Designing a small binder for a Bacteroidota NADH pyrophosphatase

A phenylalanine on a strand of this Bacteroidota NADH pyrophosphatase offers its ring to a small binder's sheet, with charged residues on either side. None of these binders has been made or assayed; all structures and binding outcomes are computed.

Target: MKKTYQGKEQVMDFFSKFSFCPSCGSADFEINNEKSKRCKACGFVYYLNASAAVAAFILNEKKELLVCRRKKDPAKGTLDLPGGFVDNYETAEEALKREIMEELQLEVENPTYLFSLPNEYEYSNLLIPTLDLFFLCQIKKDLIPIPSDDVEDCFYVPLEKIQLELFGLKSVKKAVEIFLREQIGKKCQNI

Starting binder: SGYVVYFEPLPGKDKDGNDITIYLYLRKDKSDDPNEDAYTLIIFIKYEDGTIESQKIPIRVPK

This is the structural model for those sequences.
């Protein structure tokens, strides 16, 4: 099993692609600490912060989980949860509602934050650090998802029939695993 | 409407004889033709190296 990068190593790998100060063009753009680079010529400092992303657990009346098939890389054709990056100047809840409307033409109600996981998202030969925020969501009764945008297809799966190995993104796979354990634990406790 | 039929994973072979695992989901869709039932077969293939490919096949069945 391959470990994800953490802290200092991740920052160094990311910053290796940025040899010159983006403000003045100087080659004196050096590691400042484990989270930043600093230009020694002009004083510009850039901090690498994790990008925020959101994802939704949506259950129907039968307590089946809505899963999506990814339309694009990374992990094209594997299972995913609906969601995406948080845009500048929006809340996580706003991002969740926007992404689910864009991807599934569904209106989300009463999103409830569950947990978060750190992740790395591969794009443009960079490993972009993310903080993935997971929500339990309700949708209006009797609405049927209509896949669009970055979603190839979607369908509901009974929780006991979910195949974790079909989820291509590590954070999503881990999140579904956590979610399933919480749901199974509740059933066992009710005996 | 919208339900999924689960199948147990199936073993298989690719064209080169390597082991694969096949995952099948059959979703009943809403039909716009009252004389037909509509389904979508969703297929995942997990190859020996762990890569996954998938596709969907629409199916129409006369009532």
């Amino acid at each position: 099993m391959k470990k994800t990068y953490q802290g200092k190593e991740q920052v160094m790998d990311f910053f290796s692609k940025f040899s010159f100060c983006p403000s003045c063009g100087s080659a004196d753009f050096e590691i400042n600490n484990e989270k930043s680079k600093r230009c020694k010529a002009c004083g510009f400092v850039y901090y690498l912060n994790a990008s925020a992303a959101v994802a939704a657990f949506i259950l129907n009346e039968k307590k089946e989980l809505l899963v999506c098939r990814r339309k694009k890389d990374p992990a094209k054709g594997t299972l995913d949860l609906p969601g995406g990056f948080v845009d500048n100047y929006e809340t996580a809840e706003e991002a969740l509602k926007r992404e689910i409307m864009e991807e599934l033409q569904l209106e989300v109600e009463n999103p409830t934050y569950l947990f978060s996981l750190p992740n790395e998202y591969e794009y443009s030969n960079l490993l972009i650090p993310t903080l993935d925020l997971f929500f339990l969501c309700q949708i209006k009764k009797d609405l049927i998802p209509i896949p669009s945008d970055d979603v190839e297809d979607c369908f509901y799966v009974p929780l006991e029939k979910i195949q974790l190995e079909l989820f291509g993104l590590k954070s999503v796979k881990k999140a579904v695993e956590i979610f399933l354990r919480e749901q199974i634990g509740k059933k066992c406790q009710n005996i | 409407s919208g339900y999924v039929v689960y199948f147990e994973p199936l073993p298989g072979k690719d064209k080169d004889g390597n082991d694969i695992t096949i995952y099948l989901y059959l979703r009943k869709d809403k039909s716009d033709d009252p004389n037909e039932d509509a389904y979508t077969l969703i297929i995942f293939i997990k190859y020996e190296d762990g890569t996954i490919e998938s596709q969907k096949i629409p199916i129409r069945v006369p009532k």

Every substitution is in the binder. Each variant is compared with the reference, the best design so far, initially the starting binder.

Would a variant with glutamate 8 to aspartate and phenylalanine 44 to leucine bind less well than the reference? Prediction: Yes, far less well. Glu8 only grazes the target, whereas Phe44 lies against target Arg69, Leu79, Phe155 and Leu166. Losing that ring may be the cause, but the variant cannot be placed reliably enough to tell.

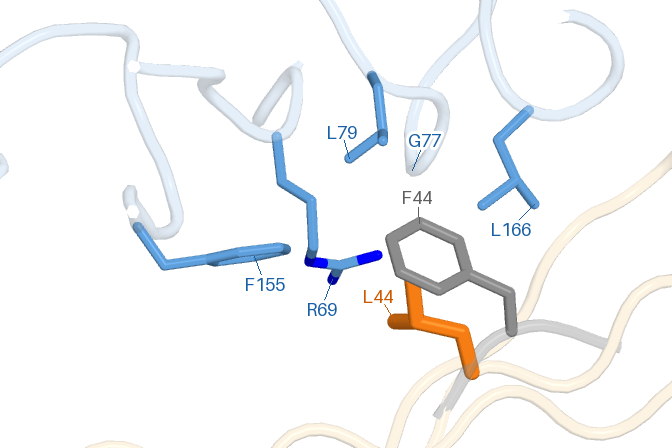
Phenylalanine 44 to leucine near target Arg69, Leu79, Phe155 and Leu166, with the old side chain gray, the new orange and target residues blue. The close-ups each come from a single predicted structure, whose polar contacts are dashed; the text goes by what most predictions agree on, which may be fewer bonds.

Do tyrosine 3 to valine and tyrosine 6 to serine together raise affinity? Prediction: Yes, affinity improves. Tyr3 has no stable contact, but Val3, well suited to a strand, meets target Phe155 and Val157 and pairs backbones with Tyr156. Ser6 keeps its predecessor's contacts with target Lys161 and Gln163, adding a hydrogen bond to the Lys161 backbone. This variant becomes the reference.

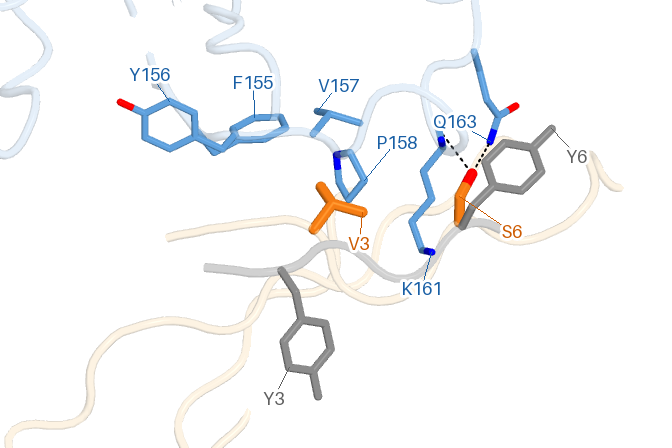
Tyrosine 3 to valine and tyrosine 6 to serine near target Phe155, Tyr156, Val157, Lys161 and Gln163, old binder superimposed.

If valine 3 to alanine were the only difference, would binding stay the same? Prediction: No, it would decrease. Ala3 only brushes the target, and the binder's Val4 takes over the packing and backbone pairing, suggesting that the strand slips. Ser6 also loses its hydrogen bonds.

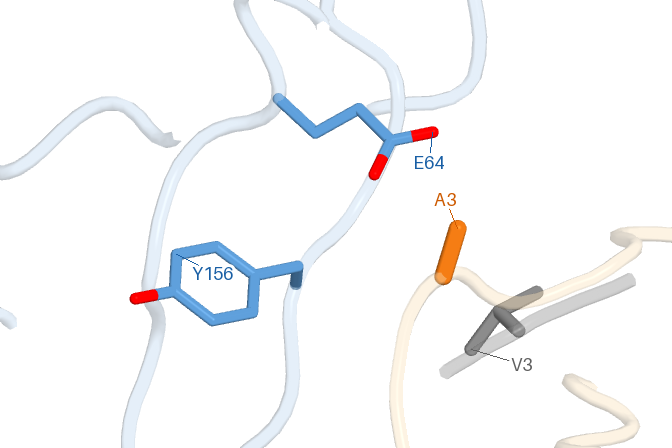
Valine 3 to alanine near target Glu64 and Tyr156, old binder superimposed.

Should arginine 27 to histidine with lysine 56 to arginine be avoided? Prediction: Yes, binding drops sharply. Arg56 preserves lysine's salt bridge to target Asp153, but the shorter, mostly neutral His27 loses arginine's bridge to the same aspartate, the likelier cause.

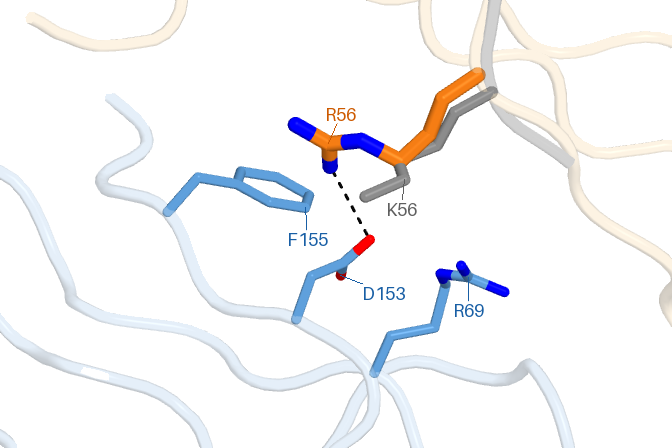
Lysine 56 to arginine near target Arg69, Asp153 and Phe155.

True or false: phenylalanine 44 to tyrosine with serine 54 to tyrosine changes binding very little. Prediction: False; it deteriorates greatly. Tyr44 keeps target Leu166 but leaves Arg69 and Leu79. Tyr54 rests against target Arg69 without serine's hydrogen bonds to that residue and the Gly77 backbone. Either may be too bulky.

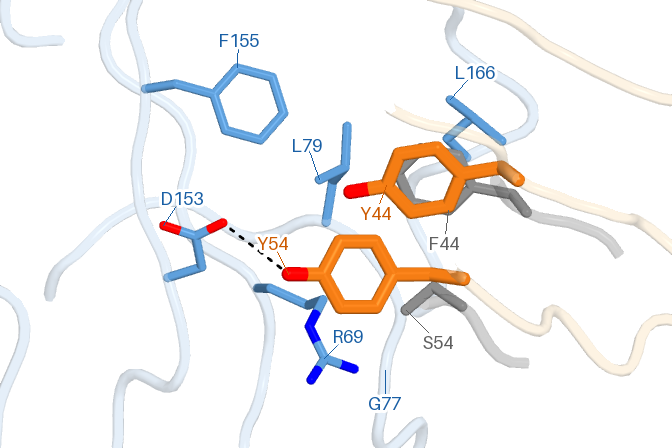
Phenylalanine 44 and serine 54, each to tyrosine, near target Arg69, Gly77, Leu79 and Leu166.

Does valine 3 to tyrosine weaken binding? Prediction: Yes, it does. The restored ring merely skims target Lys62, giving up valine's packing and backbone pairing. Valine therefore appears to contribute to the earlier gain.

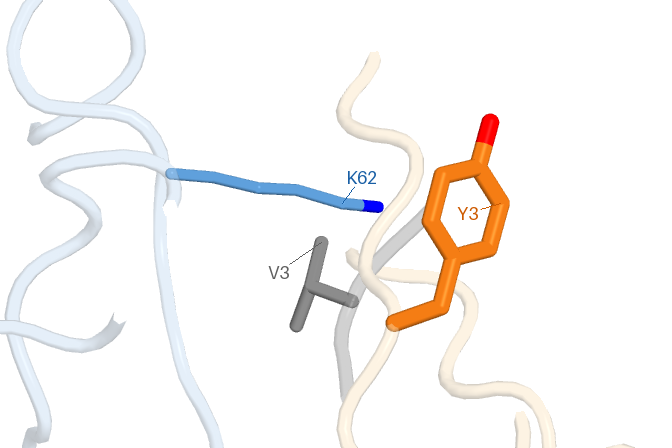
Valine 3 to tyrosine near target Lys62, old binder superimposed.

Would valine 3 to tyrosine with lysine 46 to alanine bind less well than the reference? Prediction: Yes, less well. Ala46 forfeits a salt bridge to target Glu165, but Tyr3 again loses valine's contacts and is harmful alone, so the bridge's worth is unclear.

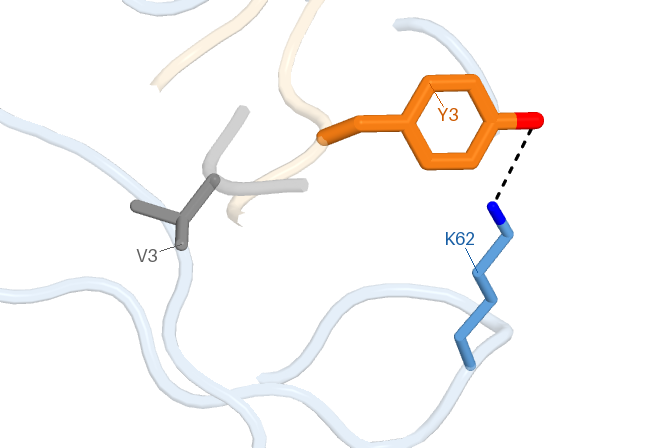
Valine 3 to tyrosine in the Ala46 variant, near target Lys62, old binder superimposed.

Does valine 3 to tyrosine with tyrosine 25 to phenylalanine raise affinity? Prediction: No, it greatly reduces it. Phe25 still covers target Val157 and Leu166 but cannot hydrogen bond to the Lys161 and Gln163 backbone. The drop exceeds that with Tyr3 alone, implicating the missing hydroxyl.

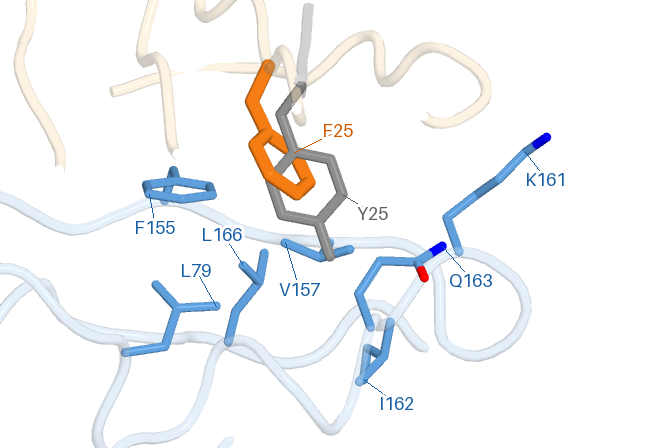
Tyrosine 25 to phenylalanine near target Val157, Lys161, Gln163 and Leu166.

With arginine 27 to isoleucine and serine 54 to alanine, would binding stay the same? Prediction: No, it would fall steeply. Ile27 still touches target Phe155 but cannot bridge to Asp153, and Ala54 lacks the hydroxyl that bonds to target Arg69 and Gly77. Either loss could be responsible.

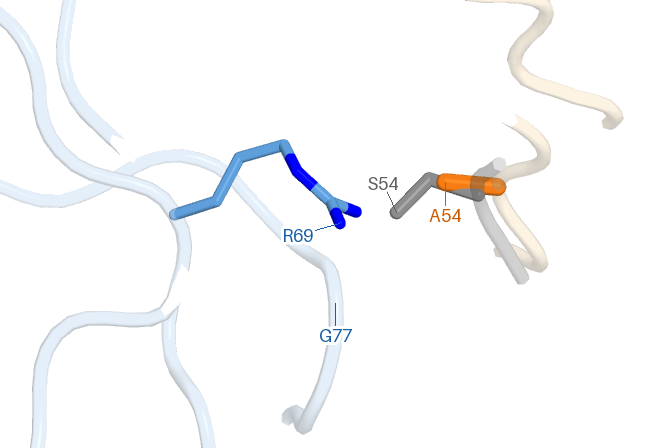
Serine 54 to alanine near target Arg69 and Gly77.

Should serine 1 to glycine with glutamate 8 to lysine be avoided? Prediction: Yes, binding drops. Gly1 loses serine's backbone hydrogen bond with target Tyr156, perhaps because glycine loosens the chain's end. Position 8 has no lasting contact either way, though its reversed charge could matter.

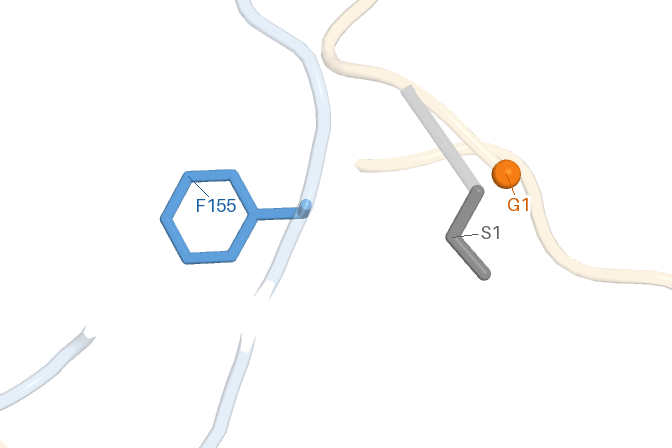
Serine 1 to glycine near target Phe155.

True or false: glycine 2 to arginine changes binding very little. Prediction: False; binding improves. Glycine scarcely reaches target Tyr156, while arginine lies along it and forms a salt bridge with Glu64, apparently outweighing repulsion from nearby Lys62. This variant becomes the reference.

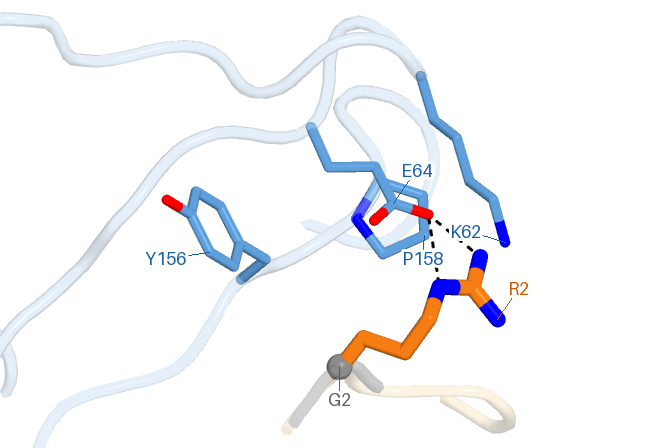
Glycine 2 to arginine near target Lys62, Glu64 and Tyr156.

Does threonine 51 to serine weaken binding? Prediction: No, binding looks unaffected. Neither residue at this strand position holds a contact with the target, and the reference keeps threonine.

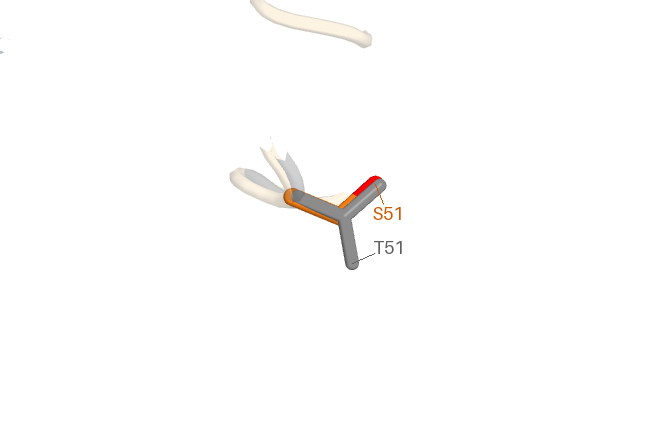
Threonine 51 to serine, with no target residue close enough to draw.

Would proline 9 to lysine with aspartate 16 to asparagine bind less well than the reference? Prediction: No, it would bind better. Pro9 hardly meets the target, but Lys9 forms a salt bridge with its Glu165; position 16 stays out of contact in a loop. The binder's Arg2 also switches from target Glu64 to Asp153 and bonds to the Cys154 and Tyr156 backbone. Neither substitution is tried alone, and both enter the reference.

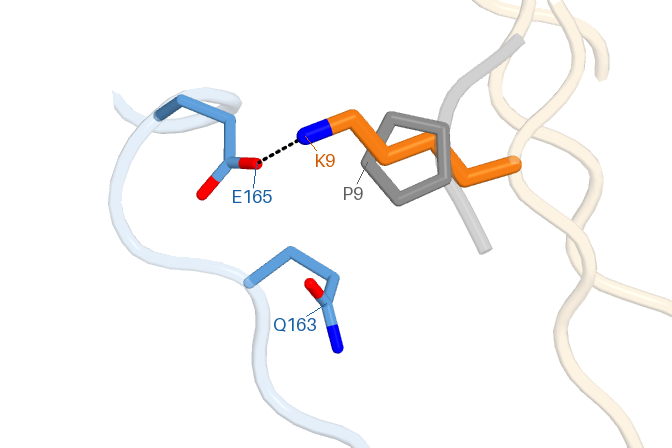
Proline 9 to lysine near target Gln163 and Glu165.

Is serine 54 to proline a gain-of-affinity substitution? Prediction: No, it reduces affinity. Proline touches target Arg69 and Gly77 but hydrogen bonds to neither, and it may also distort the binder's strand.

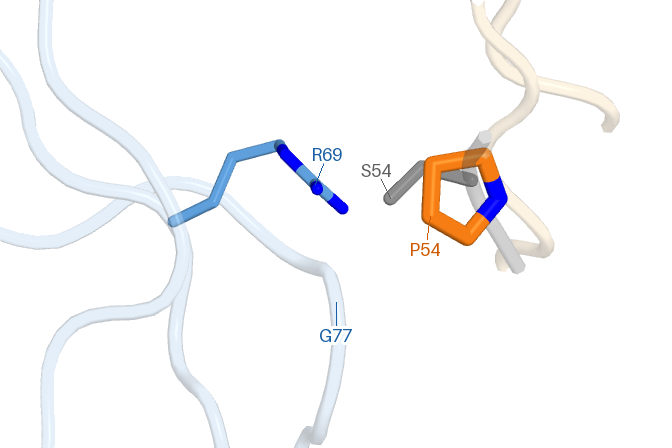
Serine 54 to proline near target Arg69 and Gly77.

If serine 6 to glutamate were the only difference, would binding stay the same? Prediction: Yes, about the same. In this reference Ser6 only grazes target Lys161, and glutamate does likewise, forming no salt bridge. Serine stays.

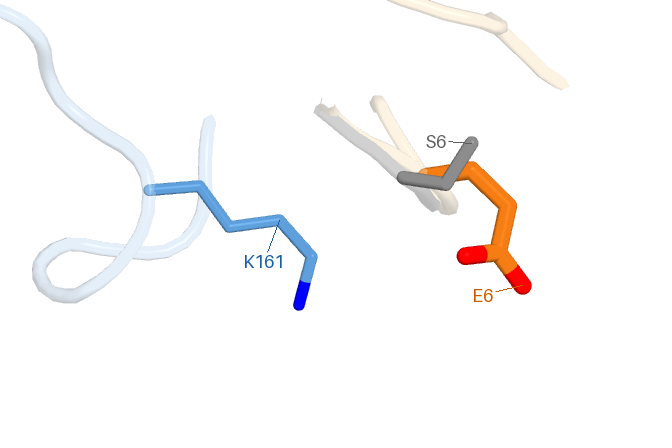
Serine 6 to glutamate near target Lys161.

Should serine 54 to histidine be avoided? Prediction: Yes, binding drops. Histidine keeps a hydrogen bond to target Arg69 but loses the one to the Gly77 backbone, suggesting that a small hydroxyl is better placed to serve both.

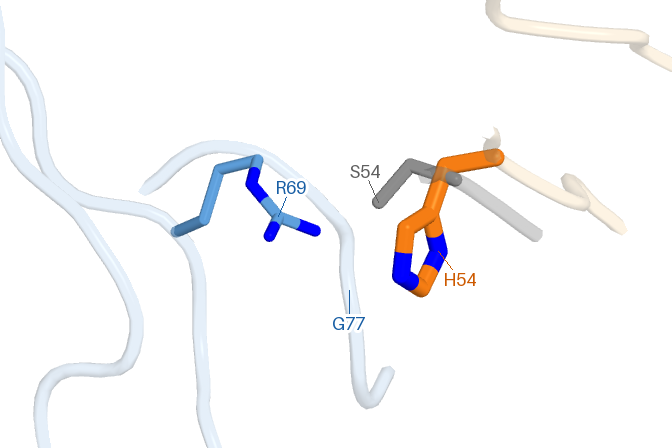
Serine 54 to histidine near target Arg69 and Gly77.

True or false: isoleucine 52 to tyrosine with serine 54 to alanine changes binding very little. Prediction: False; it deteriorates greatly. Tyr52 retains contact with target Thr78 and adds a hydrogen bond to the Glu165 backbone. Ala54 again sheds serine's hydrogen bonds, a plausible cause, though tyrosine's bulk may contribute.

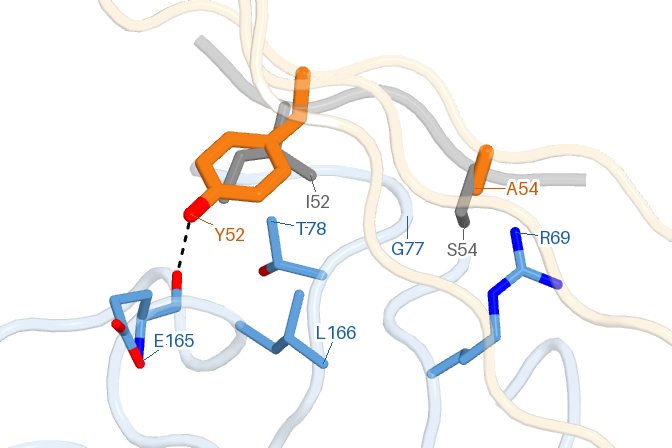
Isoleucine 52 to tyrosine and serine 54 to alanine near target Arg69, Gly77, Thr78 and Glu165.

Does tyrosine 25 to tryptophan with arginine 27 to lysine weaken binding? Prediction: Yes, greatly. Lys27 keeps arginine's contacts with target Asp153 and Phe155. Trp25 spreads onto target Leu79 but loses the hydrogen bonds to the Lys161 and Gln163 backbone, which again points toward the tyrosine hydroxyl.

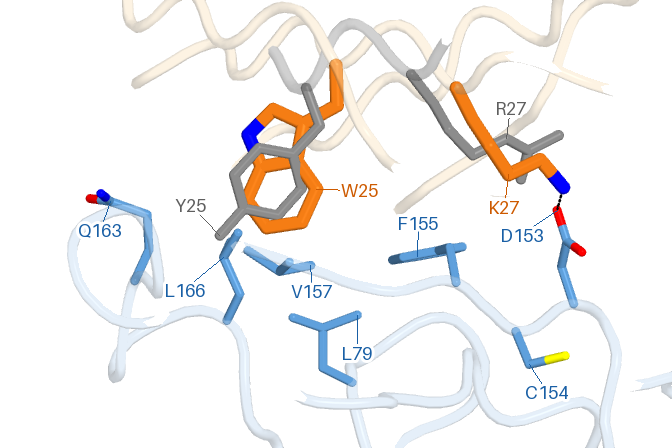
Tyrosine 25 to tryptophan and arginine 27 to lysine near target Leu79, Asp153, Phe155 and Gln163.

The best design carries Arg2, Val3, Ser6, Lys9 and Asn16, and is predicted to bind far better than the starting binder.

Final binder: SRVVVSFEKLPGKDKNGNDITIYLYLRKDKSDDPNEDAYTLIIFIKYEDGTIESQKIPIRVPK

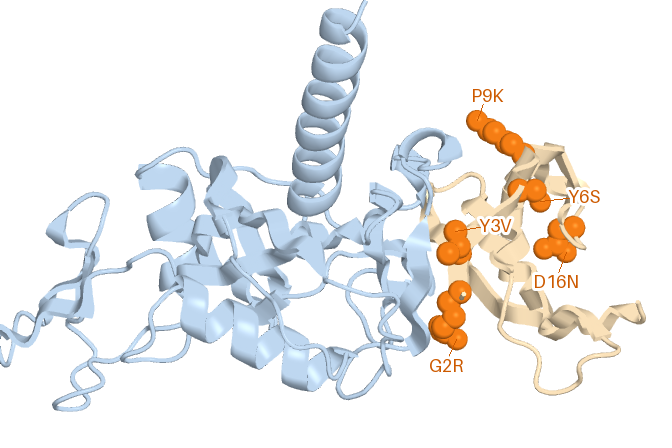
The final complex, target pale blue and binder pale orange, with side chains changed from the start as orange spheres.

The predictions favor a binder whose first strand pairs with target Tyr156, through Arg2 and Val4 in the final model, with valine rather than alanine or tyrosine at position 3. Binder Tyr25, Ile42 and Phe44 cover the hydrophobic patch of target Leu79, Phe155, Val157 and Leu166. Position 25 appears to need a ring with a hydroxyl to reach the target's backbone, and position 54 a serine to bond with target Arg69 and Gly77.

Around this core, the predictions favor positive side chains: binder Arg2, Arg27 and Lys56 toward target Asp153, and Lys9 toward target Glu165. Binder positions 6 and 51 tolerate the substitutions tried. Avoid replacing Ser54 and, on evidence from paired substitutions only, altering Tyr25 or Phe44 or removing the charge at position 27.